Interface mutations in a nanobody designed against a bAvd-like protein

The target was a bacterial bAvd-like domain-containing protein.

Target sequence: MAQAEHLPIYKASYDLCLYLEQVVQGFSRYHKYSLGADLRDGARRVLKLVVRANSRRDKAPVLLEIREEAEELKVVLRLCQDVKAFPNFNSFEHAIRQMTEIAKQNEGWLKSQRQDHGQSRRAMPEGPATPGVP

Starting nanobody, numbered sequentially along the chain: EVQLVESGGGLVQPGRSLTLSCAASGFTVSTYPMTWYRQAPGKQRELVAFIFRDTTYYADSVKGRFTISRDNAKNSIYLQMNSLRPEDTALYYCAALKLGGSVDRGDADYWGQGTQVTVSS

Structure prediction before any mutation:
Amino acid sequence: MAQAEHLPIYKASYDLCLYLEQVVQGFSRYHKYSLGADLRDGARRVLKLVVRANSRRDKAPVLLEIREEAEELKVVLRLCQDVKAFPNFNSFEHAIRQMTEIAKQNEGWLKSQRQDHGQSRRAMPEGPATPGVP
Amino acid sequence: EVQLVESGGGLVQPGRSLTLSCAASGFTVSTYPMTWYRQAPGKQRELVAFIFRDTTYYADSVKGRFTISRDNAKNSIYLQMNSLRPEDTALYYCAALKLGGSVDRGDADYWGQGTQVTVSS
């Protein structure tokens, strides 16, 4: 549990949560408590799943759930930009970049997890054994 | 084969209601961002409503009058349209958007053919 804070994906997920808290405060009232709440809740779910994955021996089911949540969060981010909830393109771009980086680290973690557990249905290209760093 | 089939359009008087349906086959609606768009003659297509998982969104022009919903058992989405106005007259389409695609540009994998809604005295 305490070791989750040392993972790059944990730091990235935590930073996204902080960023979205700040950016969503600037949303109009119409968006703040609808799409804005969805963004903040989605980022927090990802962070919670990262902590859960760190506590599990077989991490793959949780890492697959992170993949799905990250995909959904990217969809909601793009919707927010398209409906002008973000104050400018740069605030959207920063959020989508952060989420994309988290997703990339999660894929690396998933590859590392499957190799470590000897799940050899198909050999995968080698990646770093340490999660969260591309 | 994927299909989206809209129904429920028609001619109605201002202030009345209609329910549009969009029945999907070949994919599961709950796994796609689903939208209703509309296009009036000579105007650009505009987003009316959006649903994906627990997220819904409405264009300002229909807020409080229209409701999007999803029925997973029937693999369908619906648009309940209340308090209809002449400016709601348009061809209405449902679409299944690409994951990560632009809602504004309508980056969809699948489109319906549309159902006409005409609001006139």

All structures and binding outcomes described here were predicted by computation, and none was measured experimentally.

The first variant changed nanobody Arg53, in CDR2, to Glu. The arginine formed salt bridges with target Glu68, Glu69 and Glu72 and also packed against Glu72. Predicted binding by this variant trailed far behind that of the starting design, which remained the incumbent, or best design so far. No reliable pose emerged, probably because a negative side chain now faced an acidic cluster.

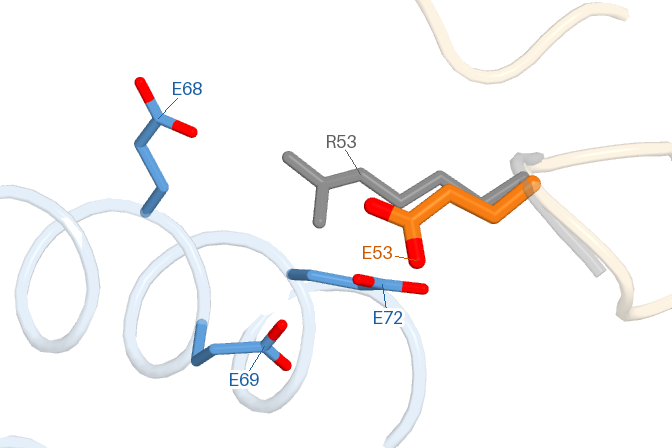
Arg53 to Glu, overlaid on the earlier pose, with the old side chain gray, the new one orange and target Glu68, Glu69 and Glu72 blue. Only one of the repeated predictions is pictured each time, with dashes for its possible hydrogen bonds; the discussion ignores those that don't recur across predictions.

Nanobody Phe52, a CDR2 residue resting against target Glu72 and Val75, was mutated to Asn. The change severely hurt predicted binding and left the pose uncertain. A small polar amide presumably could not cover the helix surface as the aromatic ring had.

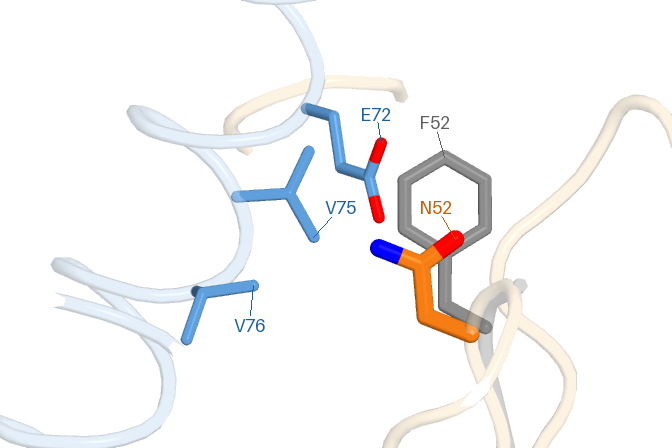
Phe52 to Asn, overlaid on the earlier pose, with target Glu72, Val75 and Val76.

Nanobody Arg53, the partner of the target's glutamate cluster, was next replaced by His. Weaker binding was computed for this variant, and its contacts could not be assigned with confidence. Histidine is shorter than arginine and mostly uncharged at neutral pH, so it probably could not sustain the salt bridges.

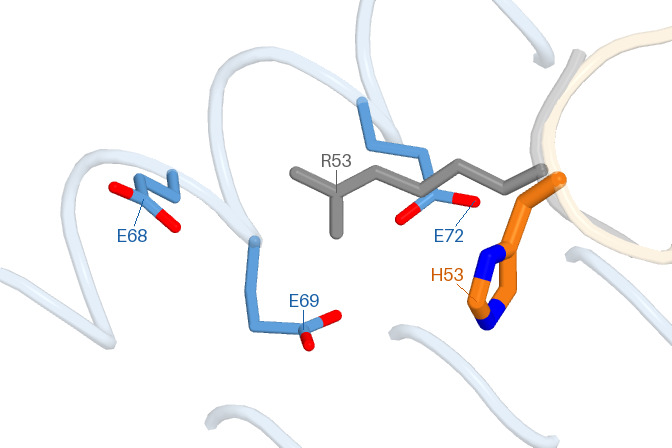
Arg53 to His, overlaid on the earlier pose, with target Glu68, Glu69 and Glu72.

Tyr57 in CDR2, which lay against target Tyr30, His31, Leu35, Leu79 and Val83, was changed to Arg. With this mutation, predicted affinity fell steeply. No dependable pose was obtained, but a flexible, charged side chain seemed a poor match for this largely nonpolar patch.

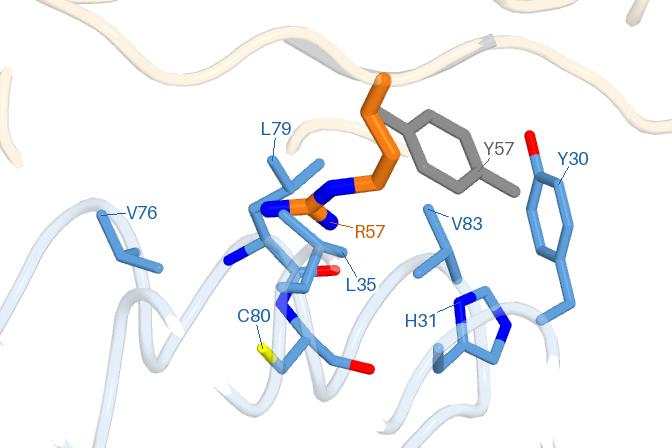
Tyr57 to Arg, overlaid on the earlier pose, with target residues including Tyr30, His31, Leu35, Leu79 and Val83.

The same nanobody residue, Tyr57, was then changed to Trp opposite that patch. In predicted binding, the advantage went to the incumbent by a wide margin. The variant's placement was uncertain, and the result suggested that aromatic character was not enough: the larger indole may not have fitted the space that tyrosine occupied.

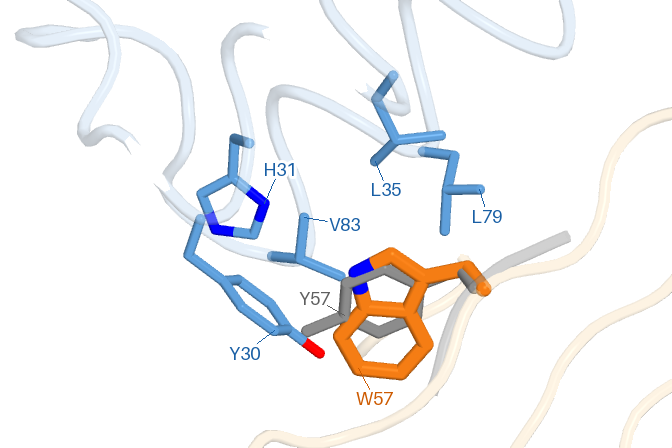
Tyr57 to Trp, with target Tyr30, His31, Leu35, Leu79 and Val83.

Ser102 in CDR3, which hydrogen-bonded to target Asp82, was mutated to Ala. Modelled binding fell far short of the incumbent's, and the complex had no well-defined arrangement. Because alanine differs from serine only in lacking the hydroxyl, a polar bond to Asp82 probably helped to anchor the loop.

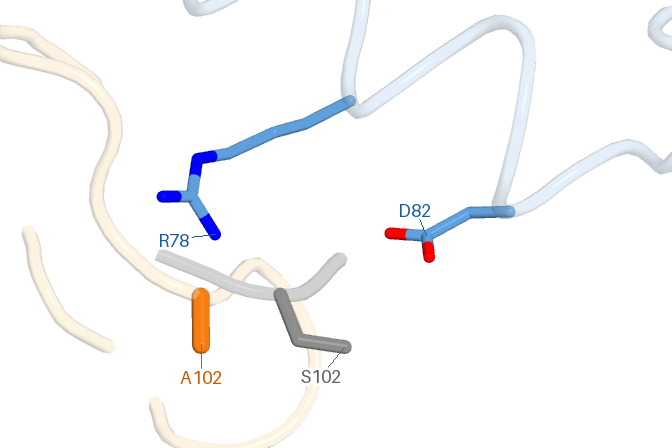
Ser102 to Ala, with target Arg78 and Asp82.

Another variant changed nanobody Arg53 to Gln, replacing the side chain paired with target Glu68, Glu69 and Glu72. The change was predicted to hurt binding greatly and gave no trustworthy pose. Glutamine can donate hydrogen bonds but is neutral, so this result, with those for Glu and His, pointed to a need for arginine's charge and perhaps its reach.

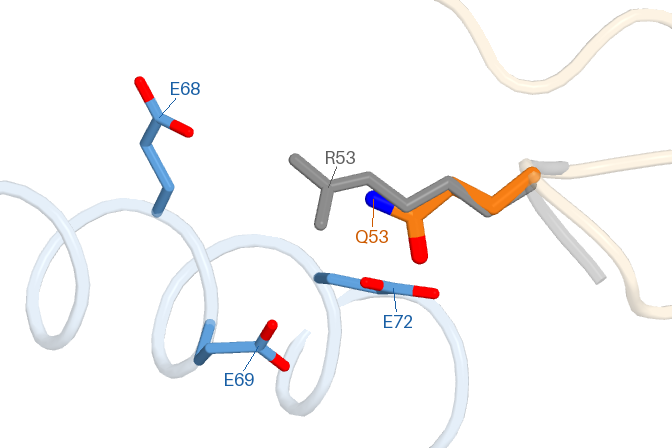
Arg53 to Gln, overlaid on the earlier pose, with target Glu68, Glu69 and Glu72.

Asp104 in CDR3, which touched target Asp82 and hydrogen-bonded to it through the nanobody backbone, was changed to Asn. Tighter binding was computed, and the variant became the incumbent. Asn104 kept those contacts and added a hydrogen bond to the backbone of Asp82. The amide probably helped by removing repulsion between neighboring carboxylates while supplying a donor. Elsewhere, nanobody Arg53 gained packing against target Glu68, nanobody Asp54 came close to the like-charged target Glu72, and nanobody Val103 lost its packing against Asp82.

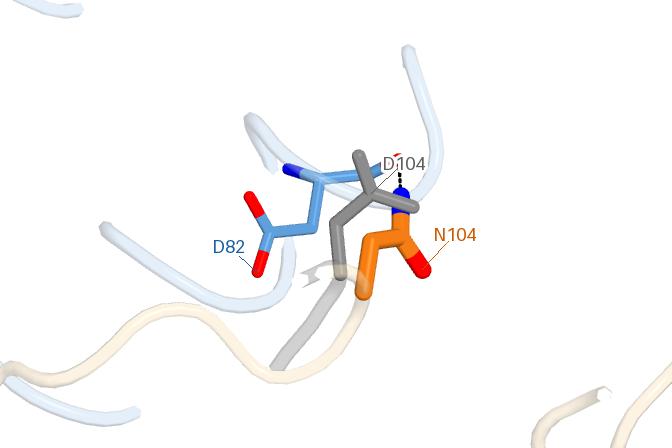
Asp104 to Asn, with target Asp82.

On this background, Phe50 in CDR2, which contacted target Val75 and Leu79, was mutated to His. The nanobody's expected affinity dropped sharply, and no pose could be settled on. The smaller, more polar ring was presumably a poor partner for these aliphatic side chains.

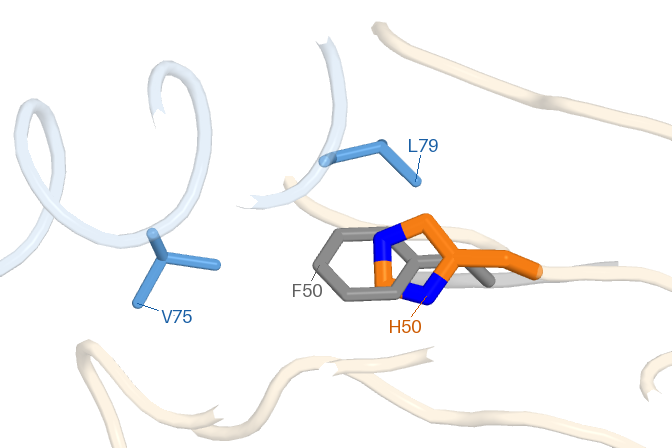
Phe50 to His, with target Val75 and Leu79.

A double variant of the nanobody combined Tyr57 to His with Asn104 to Leu. In the incumbent, Tyr57 touched target His31, Leu35, Leu79 and Val83, while Asn104 packed against and hydrogen-bonded to target Asp82. The computed binding comparison favored the incumbent. His57 retained only Leu35 and Leu79 as partners. Leu104 kept the packing and the bond from its own backbone but lost the bond to the backbone of Asp82. Either loss could have contributed, and the effects of the mutations were not separated.

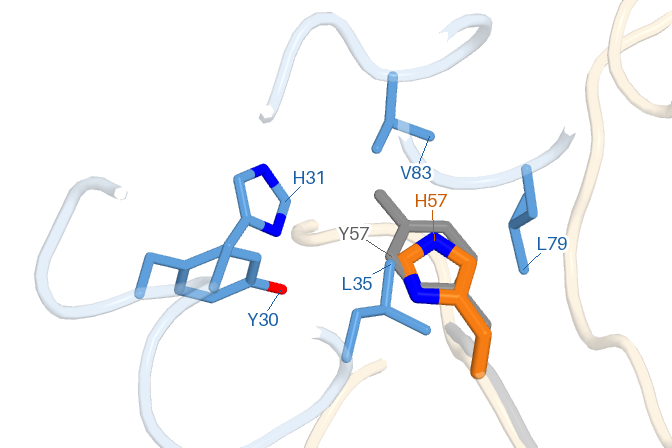
Tyr57 to His, with target Tyr30, His31, Leu35, Leu79 and Val83.

Asp54 in CDR2 was changed to Lys. Its backbone had hydrogen-bonded to target Glu72, with the two negative side chains close together. Predicted binding far surpassed that of the incumbent, and Lys54 was carried forward with Asn104. In a shifted pose, the lysine lay against target Asp38 and formed a salt bridge with target Asp41. Nanobody Pro33 gained contact with target Leu79, and nanobody Phe50 exchanged target Val75 for Leu35 and Val83, while nanobody Arg53 let go of target Glu68. Replacing repulsion with attraction probably drove the gain, although the repacking may have added to it.

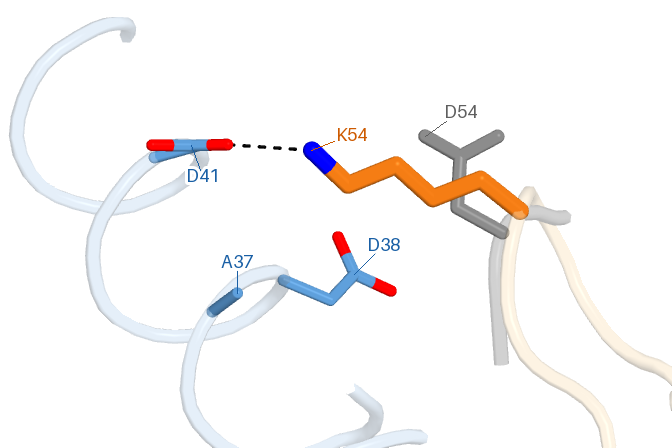
Asp54 to Lys, with the earlier nanobody overlaid on the new pose beside target Ala37, Asp38 and Asp41.

Val103 in CDR3, then packed against target Leu79 and Asp82 with a backbone hydrogen bond to the latter, was mutated to His. The change strongly impaired modelled binding. His103 kept the same contacts, so these did not explain the loss. The pose shifted, however, undoing the nonpolar contacts that nanobody Pro33 and Phe50 had just gained and bringing nanobody Lys54 near the like-charged target Arg45. The bulkier ring may have pushed the nanobody into a less favorable orientation.

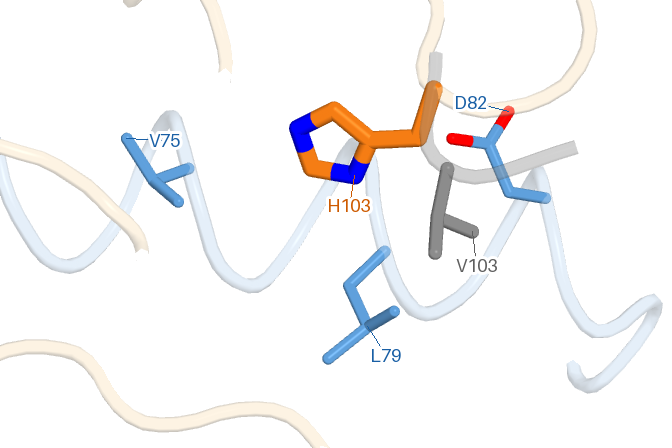
Val103 to His, with target Val75, Leu79 and Asp82.

Nanobody Tyr57, which in the incumbent's pose met target Tyr30, His31 and Val83, was replaced by Leu. Much weaker binding was computed. Leu57 touched target Leu35 and Leu79 instead, and the pose moved, with nanobody Pro33 leaving Leu79 and nanobody Phe50 trading Leu35 and Val83 for target Val75. Taken with the Arg and Trp variants, this suggested that the site favored tyrosine's particular size and shape over hydrophobicity or bulk alone.

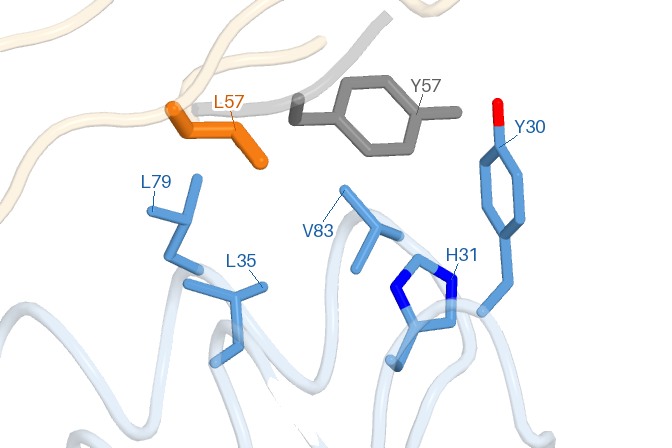
Tyr57 to Leu, with target Tyr30, His31, Leu35, Leu79 and Val83.

Tyr58 to Met in CDR2 was combined with Leu99 to Arg in CDR3. The backbone of Tyr58 had hydrogen-bonded to target Tyr30, and Leu99 had rested on target Val75. With both mutations, predicted affinity climbed, and the variant became the incumbent. Met58 preserved the backbone bond, while Arg99 kept the Val75 contact and added a salt bridge to target Glu68. Arginine can pack with its aliphatic stem while its tip pairs with an acid, which offered a plausible explanation, but neither mutation was tested alone.

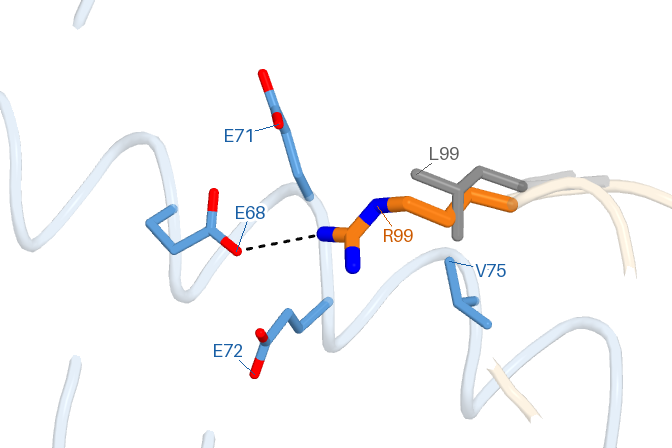
Leu99 to Arg, with target Glu68, Glu71, Glu72 and Val75.

Nanobody Phe52, by now in contact with target Glu72, Val75, Val76 and Leu79, was changed to Lys. The predicted binding advantage lay heavily with the incumbent, and the variant could not be placed reliably. As with Asn at this position, the likely cause was the loss of a ring from a mostly hydrophobic site, for which a positive charge near Glu72 apparently did not compensate.

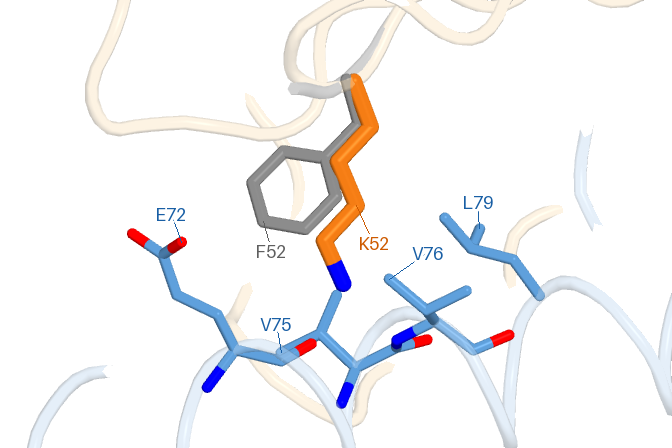
Phe52 to Lys, overlaid on the earlier pose, with target Glu72, Val75, Val76 and Leu79.

In CDR3, the reversion Arg99 to Leu was paired with Ser102 to Arg. Arg99 had formed a salt bridge with target Glu68 and touched target Val75, and Ser102 had hydrogen-bonded to target Asp82. Predicted binding resembled that of the incumbent, which was retained. Leu99 kept only the Val75 contact, whereas Arg102 packed against Asp82 and formed a salt bridge with it. The new ion pair may have offset the lost one, or both mutations may have had little effect.

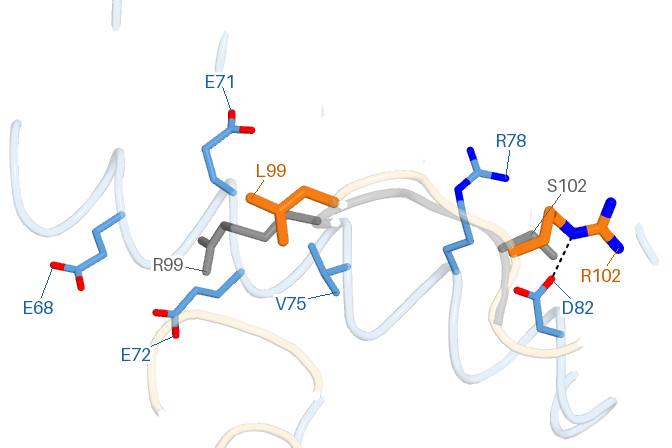
Arg99 to Leu and Ser102 to Arg, with target Glu68, Glu71, Glu72, Val75, Arg78 and Asp82.

The best design overall carried Asp54 to Lys, Tyr58 to Met, Leu99 to Arg and Asp104 to Asn. Its interface was modelled with confidence, and it was predicted to bind far better than the starting nanobody.

Final sequence: EVQLVESGGGLVQPGRSLTLSCAASGFTVSTYPMTWYRQAPGKQRELVAFIFRKTTYMADSVKGRFTISRDNAKNSIYLQMNSLRPEDTALYYCAALKRGGSVNRGDADYWGQGTQVTVSS

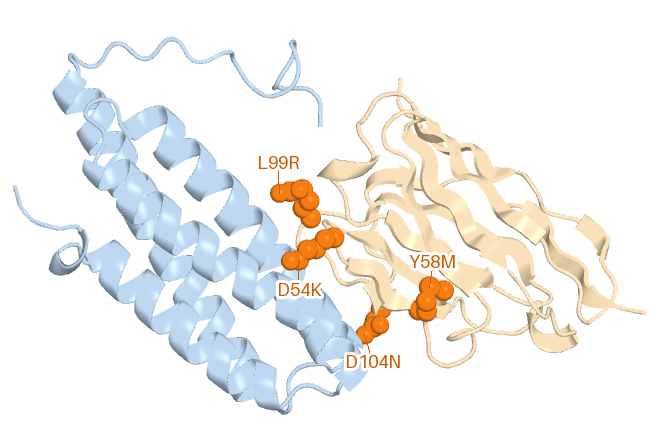
The whole final complex, with the target pale blue, the nanobody pale orange and the side chains that differ from the start as orange spheres.

Overall, the predictions favored a close-fitting aromatic center bordered by positive charge. Nanobody Phe50 and Phe52 covered the nonpolar helix surface formed by target Leu35, Val75, Val76, Leu79 and Val83, and nanobody Tyr57 extended this packing to target Tyr30 and His31. Long basic side chains suited the surrounding acids. In the final model, nanobody Arg53 paired with target Asp38, Glu69 and Glu72, nanobody Lys54 with target Asp41, and nanobody Arg99 with target Glu68, although the benefit of Arg99 was not isolated. Near target Asp82, the preferred CDR3 had a hydrogen-bond donor at position 102 (Ser, or possibly Arg), a compact Val at 103 and a neutral Asn at 104.

The predictions disfavored acidic side chains at nanobody positions 53, 54 and 104, neutral replacements for Arg53, and Ala at 102. They also argued against polar or charged residues at 50 and 52, His at 103, and exchanging Tyr57 for Arg, Trp or Leu. Added positive charge was expected to help binding where it faced the target's carboxylates without displacing an aromatic ring from the center.